User: A phenylalanine sits on a loop of my target, a DUF2147 domain-containing protein from Alphaproteobacteria, and a 94-residue helical minibinder is modelled against it.

The target sequence: MRTRVLALIAGLLAAMTPPAAKARGLEGFWRMDDPLEGMQAVLEVYTCRGESTLCGKIAAVVGPNIDRRDYLNNELLRGLKAQRDGTYKGKLKMPVGRLPALNAVVEKRGQNSIHFQACFFGQCRSGTMSRLQ

The starting binder: SAIRSALKFYARGILSALGRLVKSGSSEFDDFFDFLKEYFDDPEDFDEFKDKLTKAAEEGDLKKGLSVLIDMFKKHAGDLNKEFADLLKEVADE

The two are predicted to dock like this:
């Protein structure tokens, strides 16, 4: 009985999905692991309210000595706009202090991976995030 | 912590800019001072700071330049900027 119910639900979802399922965009949930800091974070990417650009916020965070209130629901990425070369450019705003927003570049590397880079006076930080299912 | 890692990233950028300022002029010079200007409420205080930092750079004195930066963050900052001043010192010792 459970197997038949799961098959019916999967069949209904497949039948209701557009037949030309587009390559998945940047929207969704992305995981970053930082074993050096012992932190794991989930970034939620979505369309900014009232705009055609993409935004990103920390939807979950786990780690030693992490105050989740400092991170959760802070919109770190704003104004991500698609470029002709396939990258997205926007602003990265750190959730602490009066630090300036950085110019960020985000690129989808296949359907399940993104690469990001942000630079500040010649110092760059980059990384890869994996899509969550 | 991710907060401390983020502050170190900013600290390394500031130190890189200071190093270039001390060694030679750079096209990023105006951008560097534009960034720092936001920490000042009084433009006269910023002008004094800028003069001190520029003088240290003309003398080739990286330690003096770093001291001027640390004092600026301590003077014009809340508790988070005091932590940032301490991180600047820590990163510079690396």

What surrounds that phenylalanine?

Model: It is the target's Phe121, which lies between strands carrying Phe120 and Gln123. The site also includes a largely hydrophobic loop from Met94 to Pro100. Every structure and outcome here is a computed prediction, with no assay behind it.

User: The first round is R12Y+E28Q. Binder Arg12 rests against target Gln123, while Glu28 has no steady contact. Is this variant predicted to out-bind the starting design?

Model: No, it ties. Tyr12 also rests against Gln123, and Gln28 stays free, so the ring seems to offer nothing beyond arginine's long side chain. The starting design remains the current lead.

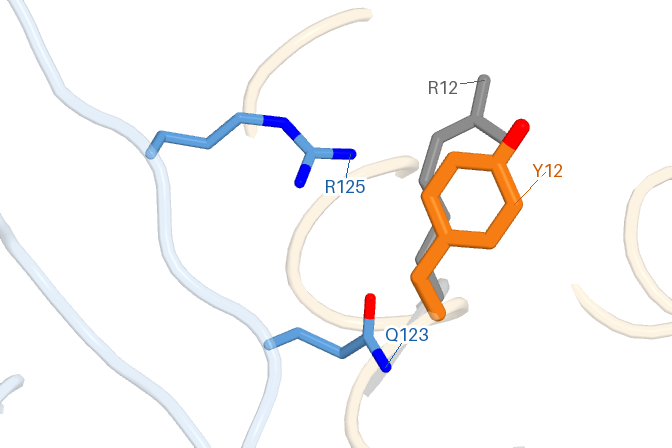
R12Y beside target Gln123 and Arg125, with the old side chain gray, the new one orange and target residues blue. In every panel, a dashed line is a polar contact in that particular model; only those that persist from model to model count as bonds in the text.

User: Binder Glu38 makes a backbone hydrogen bond to target Arg98. Tag the prediction for E38I: better, worse or tie.

Model: Tie, so it is not kept. Ile38 makes the same bond, which is plausible because a main-chain bond needs no particular side chain.

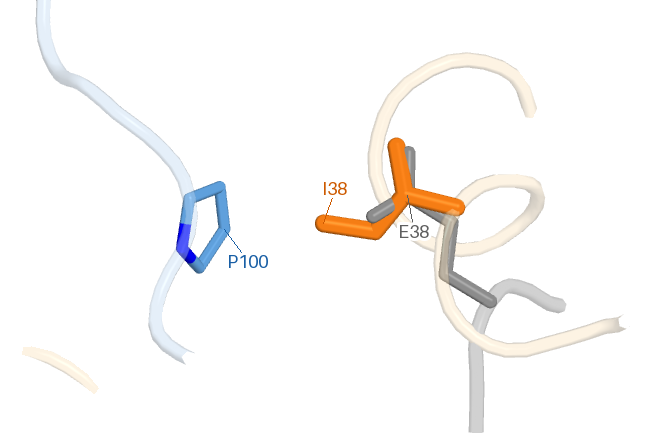
E38I near target Pro100.

User: F32Y+E38T changes Glu38 along with binder Phe32, which lies against target Phe121. Would the modelled grip loosen?

Model: No, it stays about the same, and the lead stands. Tyr32 preserves the aromatic contact. Thr38 loses the bond to Arg98, suggesting that this bond contributes little.

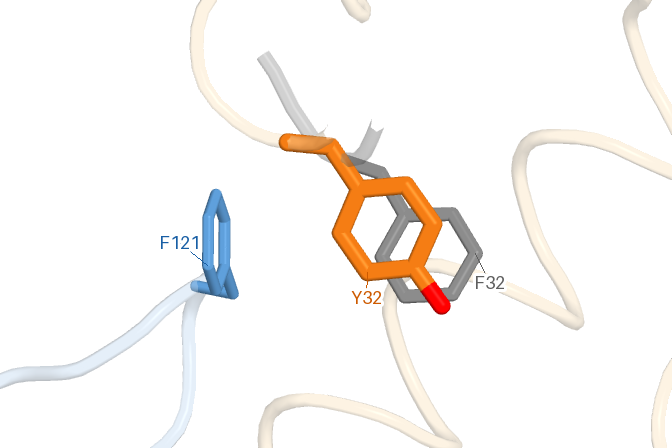
F32Y beside target Phe121.

User: Binder Ala6 grazes target Met94 and Arg125, and Ala17 meets Phe121. Should I expect A6L+A17I to boost binding?

Model: No, expect little change, so neither is adopted. Leu6 reaches target Met94 and Leu99, Ile17 still meets Phe121, and binder Ala2 gains target Leu36. However, binder Ile3 loses target Val96 and binder Tyr10 loses Met94, so gains and losses may cancel.

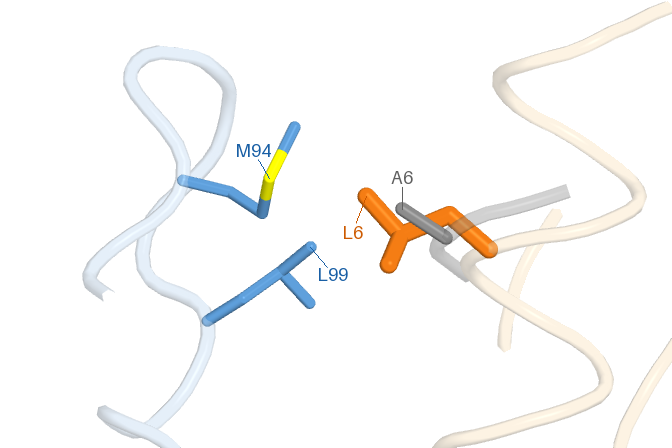
A6L with target Met94 and Leu99.

User: Next is I14L+R20N+F35W+L80H. Binder Ile14 touches target Phe120, Arg20 hydrogen-bonds to the Phe121 backbone, Phe35 contacts Pro100 and both those phenylalanines, and Leu80 touches Gly97. Can this out-bind the current lead in the model?

Model: No, it ties and is set aside. Leu14 holds Phe120, and Trp35 holds Pro100 and Phe120 but not Phe121. Asn20 and His80 lose contact, and binder Arg12 comes near the like-charged target Arg125. The lost contacts appear dispensable, at least in this combination.

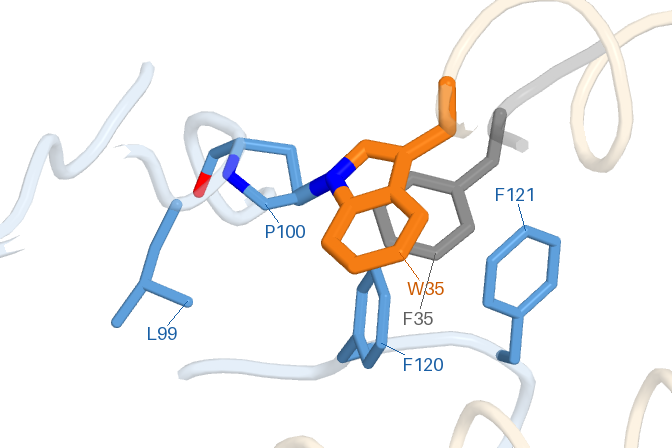
F35W among target Leu99, Pro100, Phe120 and Phe121.

User: Y10R+A17L+F35V alters binder Ala17, Phe35 and Tyr10. That tyrosine nestles among target Met94, Leu99, Pro100, Leu102 and Phe120, hydrogen-bonding to the Pro100 backbone. Is the prediction better, worse or a tie?

Model: Far worse, and the variant is dropped. It finds no reliable binding position, so new contacts cannot be read. A charge in the tyrosine's hydrophobic pocket and a smaller side chain at 35 are both plausible causes, but neither is isolated.

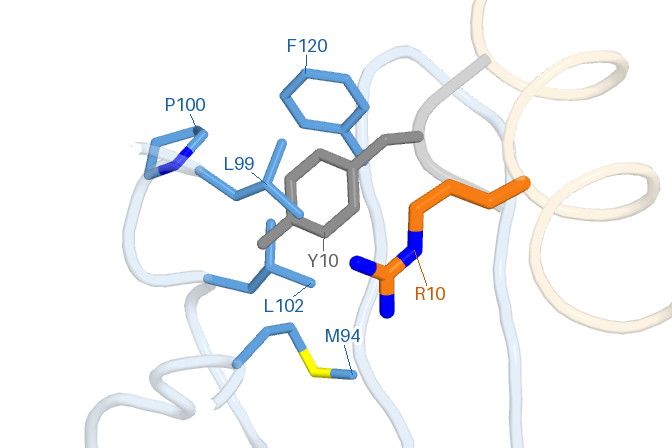
Y10R, laid onto the earlier design's pose, with target Met94, Leu99, Pro100, Leu102 and Phe120.

User: Consider A6N+G13E+F32P+E38Q. Binder Gly13 brushes target Phe120, Phe121 and Gln123, while Ala6, Phe32 and Glu38 have the contacts already described. Would the predicted grip weaken?

Model: Yes, greatly, so the lead is unchanged. The model cannot place this binder with confidence. Proline may disrupt the second helix while removing a ring from Phe121, and glutamate may crowd the space glycine leaves, though the blame cannot be divided.

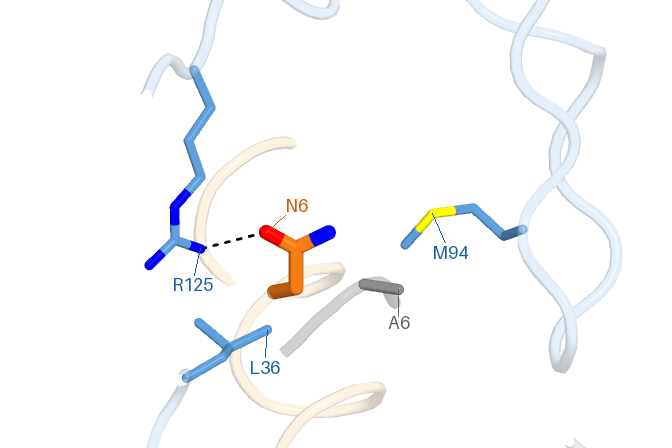
A6N near target Leu36, Met94 and Arg125.

User: Y10A+E28N+Y39Q replaces the binder's pocket tyrosine, the free Glu28, and Tyr39, which hydrogen-bonds to the backbone of target Arg98. Is a boost expected?

Model: No, expect a decline, and nothing carries forward. The binder's placement is again uncertain. Alanine would leave the pocket largely empty, and both variants lacking Tyr10 do poorly, which implicates it without clearing Y39Q.

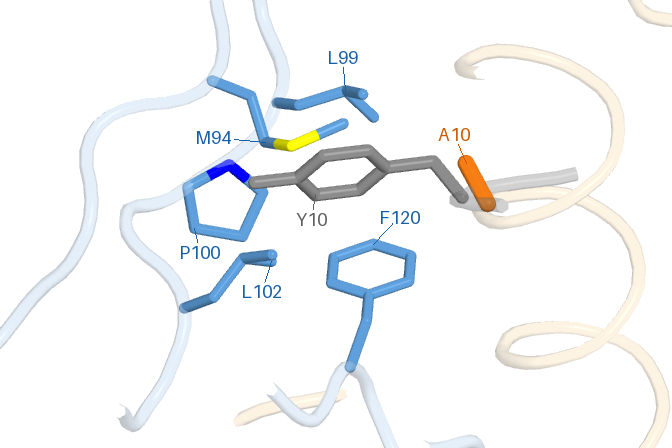
Y10A with target Met94, Leu99, Pro100, Leu102 and Phe120.

User: In A6V+D31E, binder Ala6 starts out just reaching target Met94 and Arg125, and Asp31 just reaching Phe121. Is the variant computed to out-bind the current lead?

Model: Yes, and it becomes the lead. Val6 settles against Met94, and the longer Glu31 against Phe121. Binder Ala2 gains target Leu36, while Tyr10 loses Met94. Closer packing may explain the gain, but Leu6 also reaches Met94 in a tied variant, so that contact alone guarantees nothing.

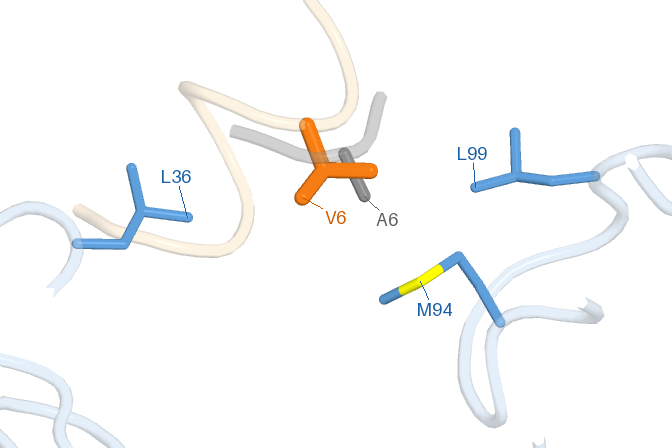
A6V among target Leu36, Met94 and Leu99.

User: Binder Ile3 now only skims target Tyr71, His76 skims Arg98, and Gly65 has no steady contact. How would you tag the prediction for I3V+G65A+H76Y?

Model: Tie, leaving the lead as it is. Val3 skims target Tyr71 and Val96, Ala65 and Tyr76 make no lasting contact, and binder Tyr10 regains Met94. These positions are probably too peripheral to matter much here.

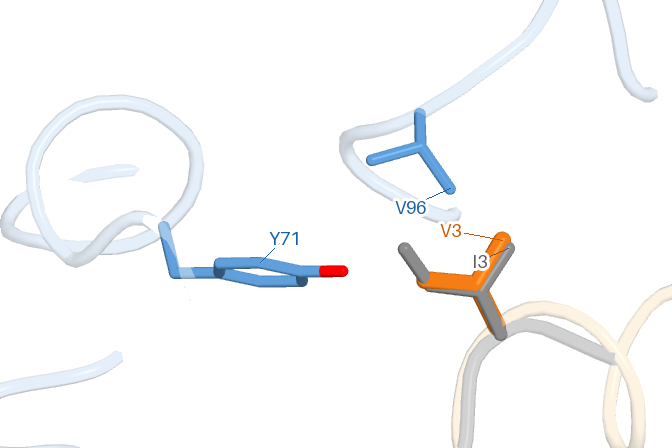
I3V near target Tyr71 and Val96.

User: Take A2F+S16A+K23A. Binder Ala2 touches target Leu36 and Met39. Ser16 hydrogen-bonds to the Phe121 backbone and touches Gln123, and Lys23 is free. Would the modelled grip slacken?

Model: No, it tightens, and all three join the lead. Phe2 spans target Leu36, Met39, Tyr71 and Met94. Ala16 gives up the hydrogen bond and only brushes its neighbours, and Ala23 stays free. Binder Ser5 gains a hydrogen bond to target Arg125, while Ser1 loses its backbone bond to Glu37. A large ring covering a hydrophobic patch is the likeliest reason, though it is not tested alone.

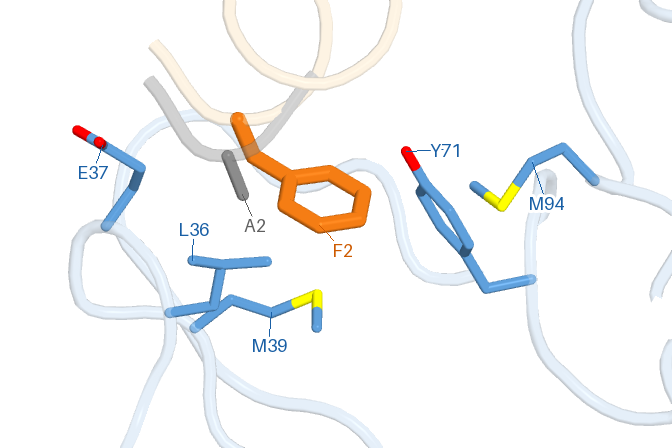
A2F with target Leu36, Glu37, Met39, Tyr71 and Met94.

User: Binder Ile14 leans on target Phe120. Should I expect stronger binding from I14T?

Model: Yes, a boost is likely, and this is the new lead. The smaller, more polar Thr14 hardly reaches Phe120, and binder Ala16 replaces Arg12 against target Gln123. Less bulk might let the helix settle differently, consistent with leucine bringing no gain earlier, but the contacts give no clear explanation.

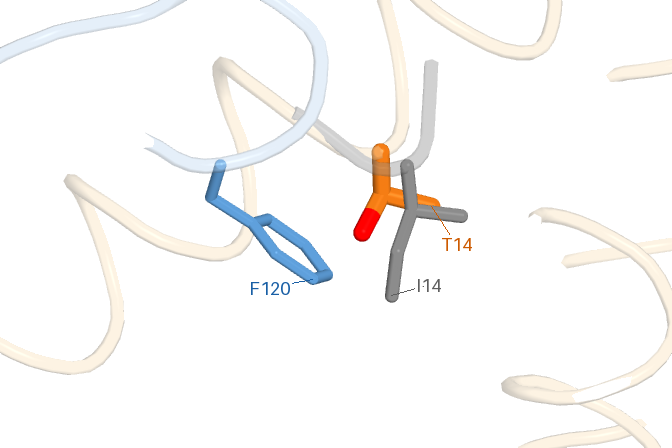
I14T beside target Phe120.

User: With S5A+E28N+D79E, binder Ser5 now sits only loosely by target Leu36, Glu37 and Arg125, and neither Glu28 nor Asp79 has a steady partner. Can it beat the current lead's predicted binding?

Model: No, it ties and is not retained. Ala5 grazes only Leu36 and Glu37, the other two stay free, and binder Leu80 loses target Gly97. The serine hydroxyl seems to add little.

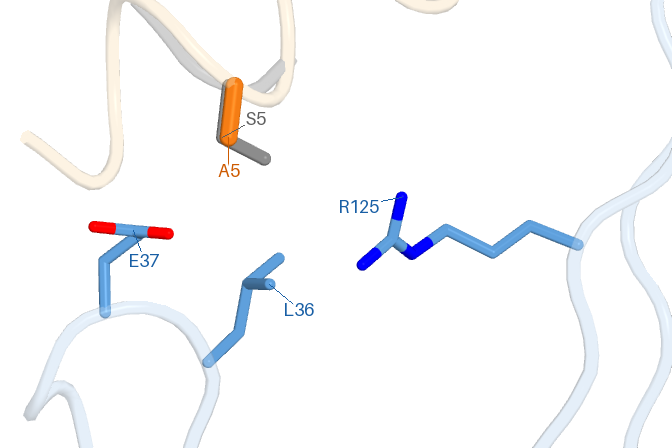
S5A near target Leu36, Glu37 and Arg125.

User: Now I3V+L15I+L62R+G65A. Binder Ile3 lightly touches target Tyr71 and Val96, and the other three have no stable target contact. Better, worse or tie in the model?

Model: Better, so all four carry forward. Val3 keeps the same light touches, and the rest still lack partners, leaving the gain unexplained by contacts. I3V and G65A appear in an earlier tie, so L15I or L62R may act through the binder's own fold, but the background differs too.

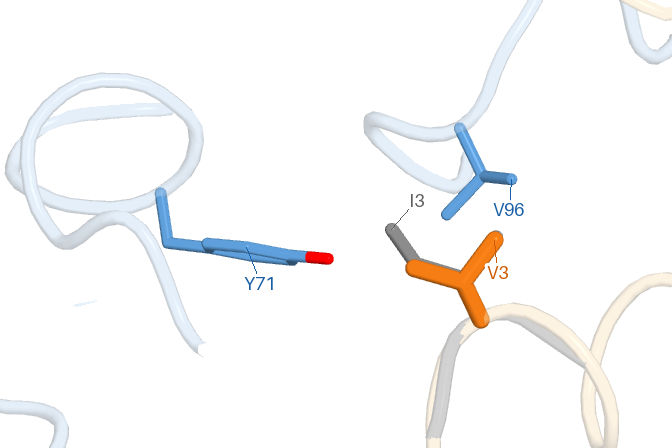
I3V with target Tyr71 and Val96.

User: F9I+E38L changes binder Phe9, which lies across target Leu102, Cys119, Phe120, Gln123, Cys124 and Arg125, and Glu38, with its backbone bond to Arg98. Is the binder predicted to lose grip?

Model: Yes, by a wide margin, so the lead holds. Ile9 retains only Leu102 and Arg125. Leu38 keeps the bond and adds target Pro100, and binder Arg12 regains Gln123, but binder Ser5 and Leu80 lose Arg125 and Gly97. Since position 38 tolerates isoleucine, the likelier cause is that a branched side chain at 9 cannot cover the strands as a flat ring does.

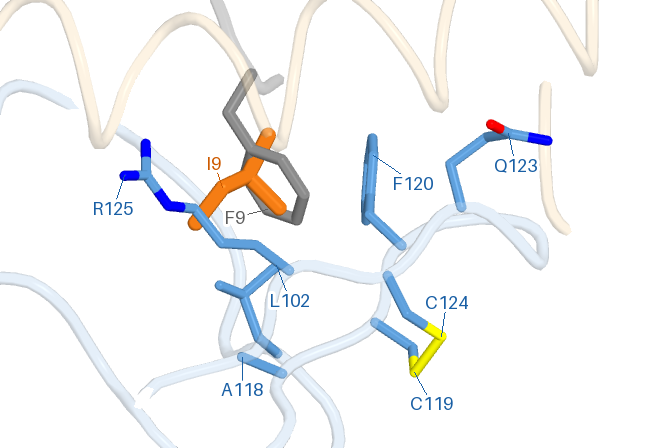
F9I with target Leu102, Ala118, Cys119, Phe120, Gln123, Cys124 and Arg125.

User: Binder Phe29 and Phe32 both press on target Phe121. Should I expect F29M+F32Q to improve binding?

Model: No, expect a steep decline, and the pair is discarded. Met29 loses contact and Gln32 scarcely reaches Phe121. Binder Glu31 also loses Phe121, Ala16 loses Gln123, and Leu80 loses Gly97. Because tyrosine is tolerated at 32, aromatic rings around Phe121 probably matter, although the two substitutions are not separated.

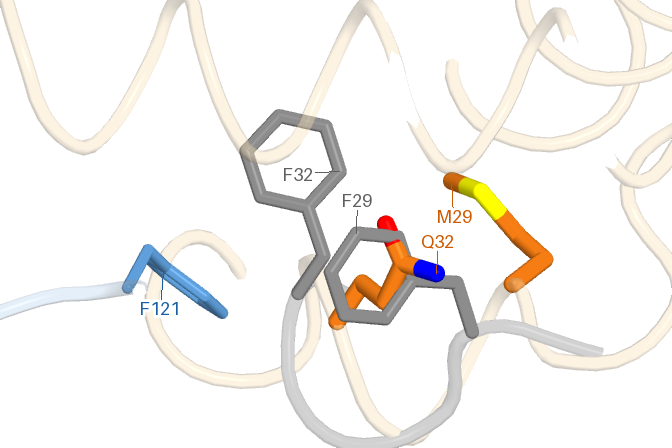
F32Q and F29M beside target Phe121.

User: Which design comes out best overall, and what does this target want?

Model: The best combines A2F+I3V+A6V+I14T+L15I+S16A+K23A+D31E+L62R+G65A. It is predicted to bind far better than the start, with a confidently modelled interface.

Its sequence is: SFVRSVLKFYARGTIAALGRLVASGSSEFDEFFDFLKEYFDDPEDFDEFKDKLTKAAEEGDRKKALSVLIDMFKKHAGDLNKEFADLLKEVADE

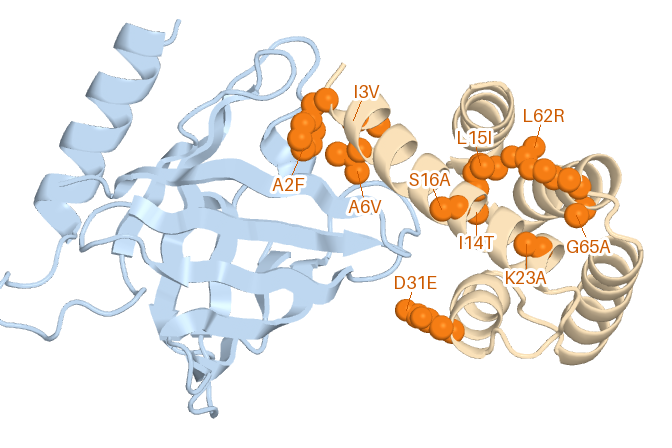
The whole final complex, with the target pale blue, the binder pale orange and side chains that differ from the start as orange spheres.

The predictions favor an interface carried by aromatic binder residues. Phe9 covers the target strands around Cys119 and Cys124, and Tyr10 fills the pocket of Leu99, Pro100, Leu102 and Phe120 while hydrogen-bonding to the backbone. Binder Phe29, Phe32 and Phe35 gather around target Phe121, joined by Glu31. Binder Phe2 covers the patch of target Leu36, Met39, Ile66, Tyr71 and Met94, with the compact hydrophobes Val6 and Leu7 against the neighbouring loop.

They also favor threonine over isoleucine at binder position 14, and leave latitude at 12, 28 and 38. They disfavor variants that strip the rings from 9, 10, or 29 and 32 together, and, less certainly, a charge at 10 or 13 or a proline at 32.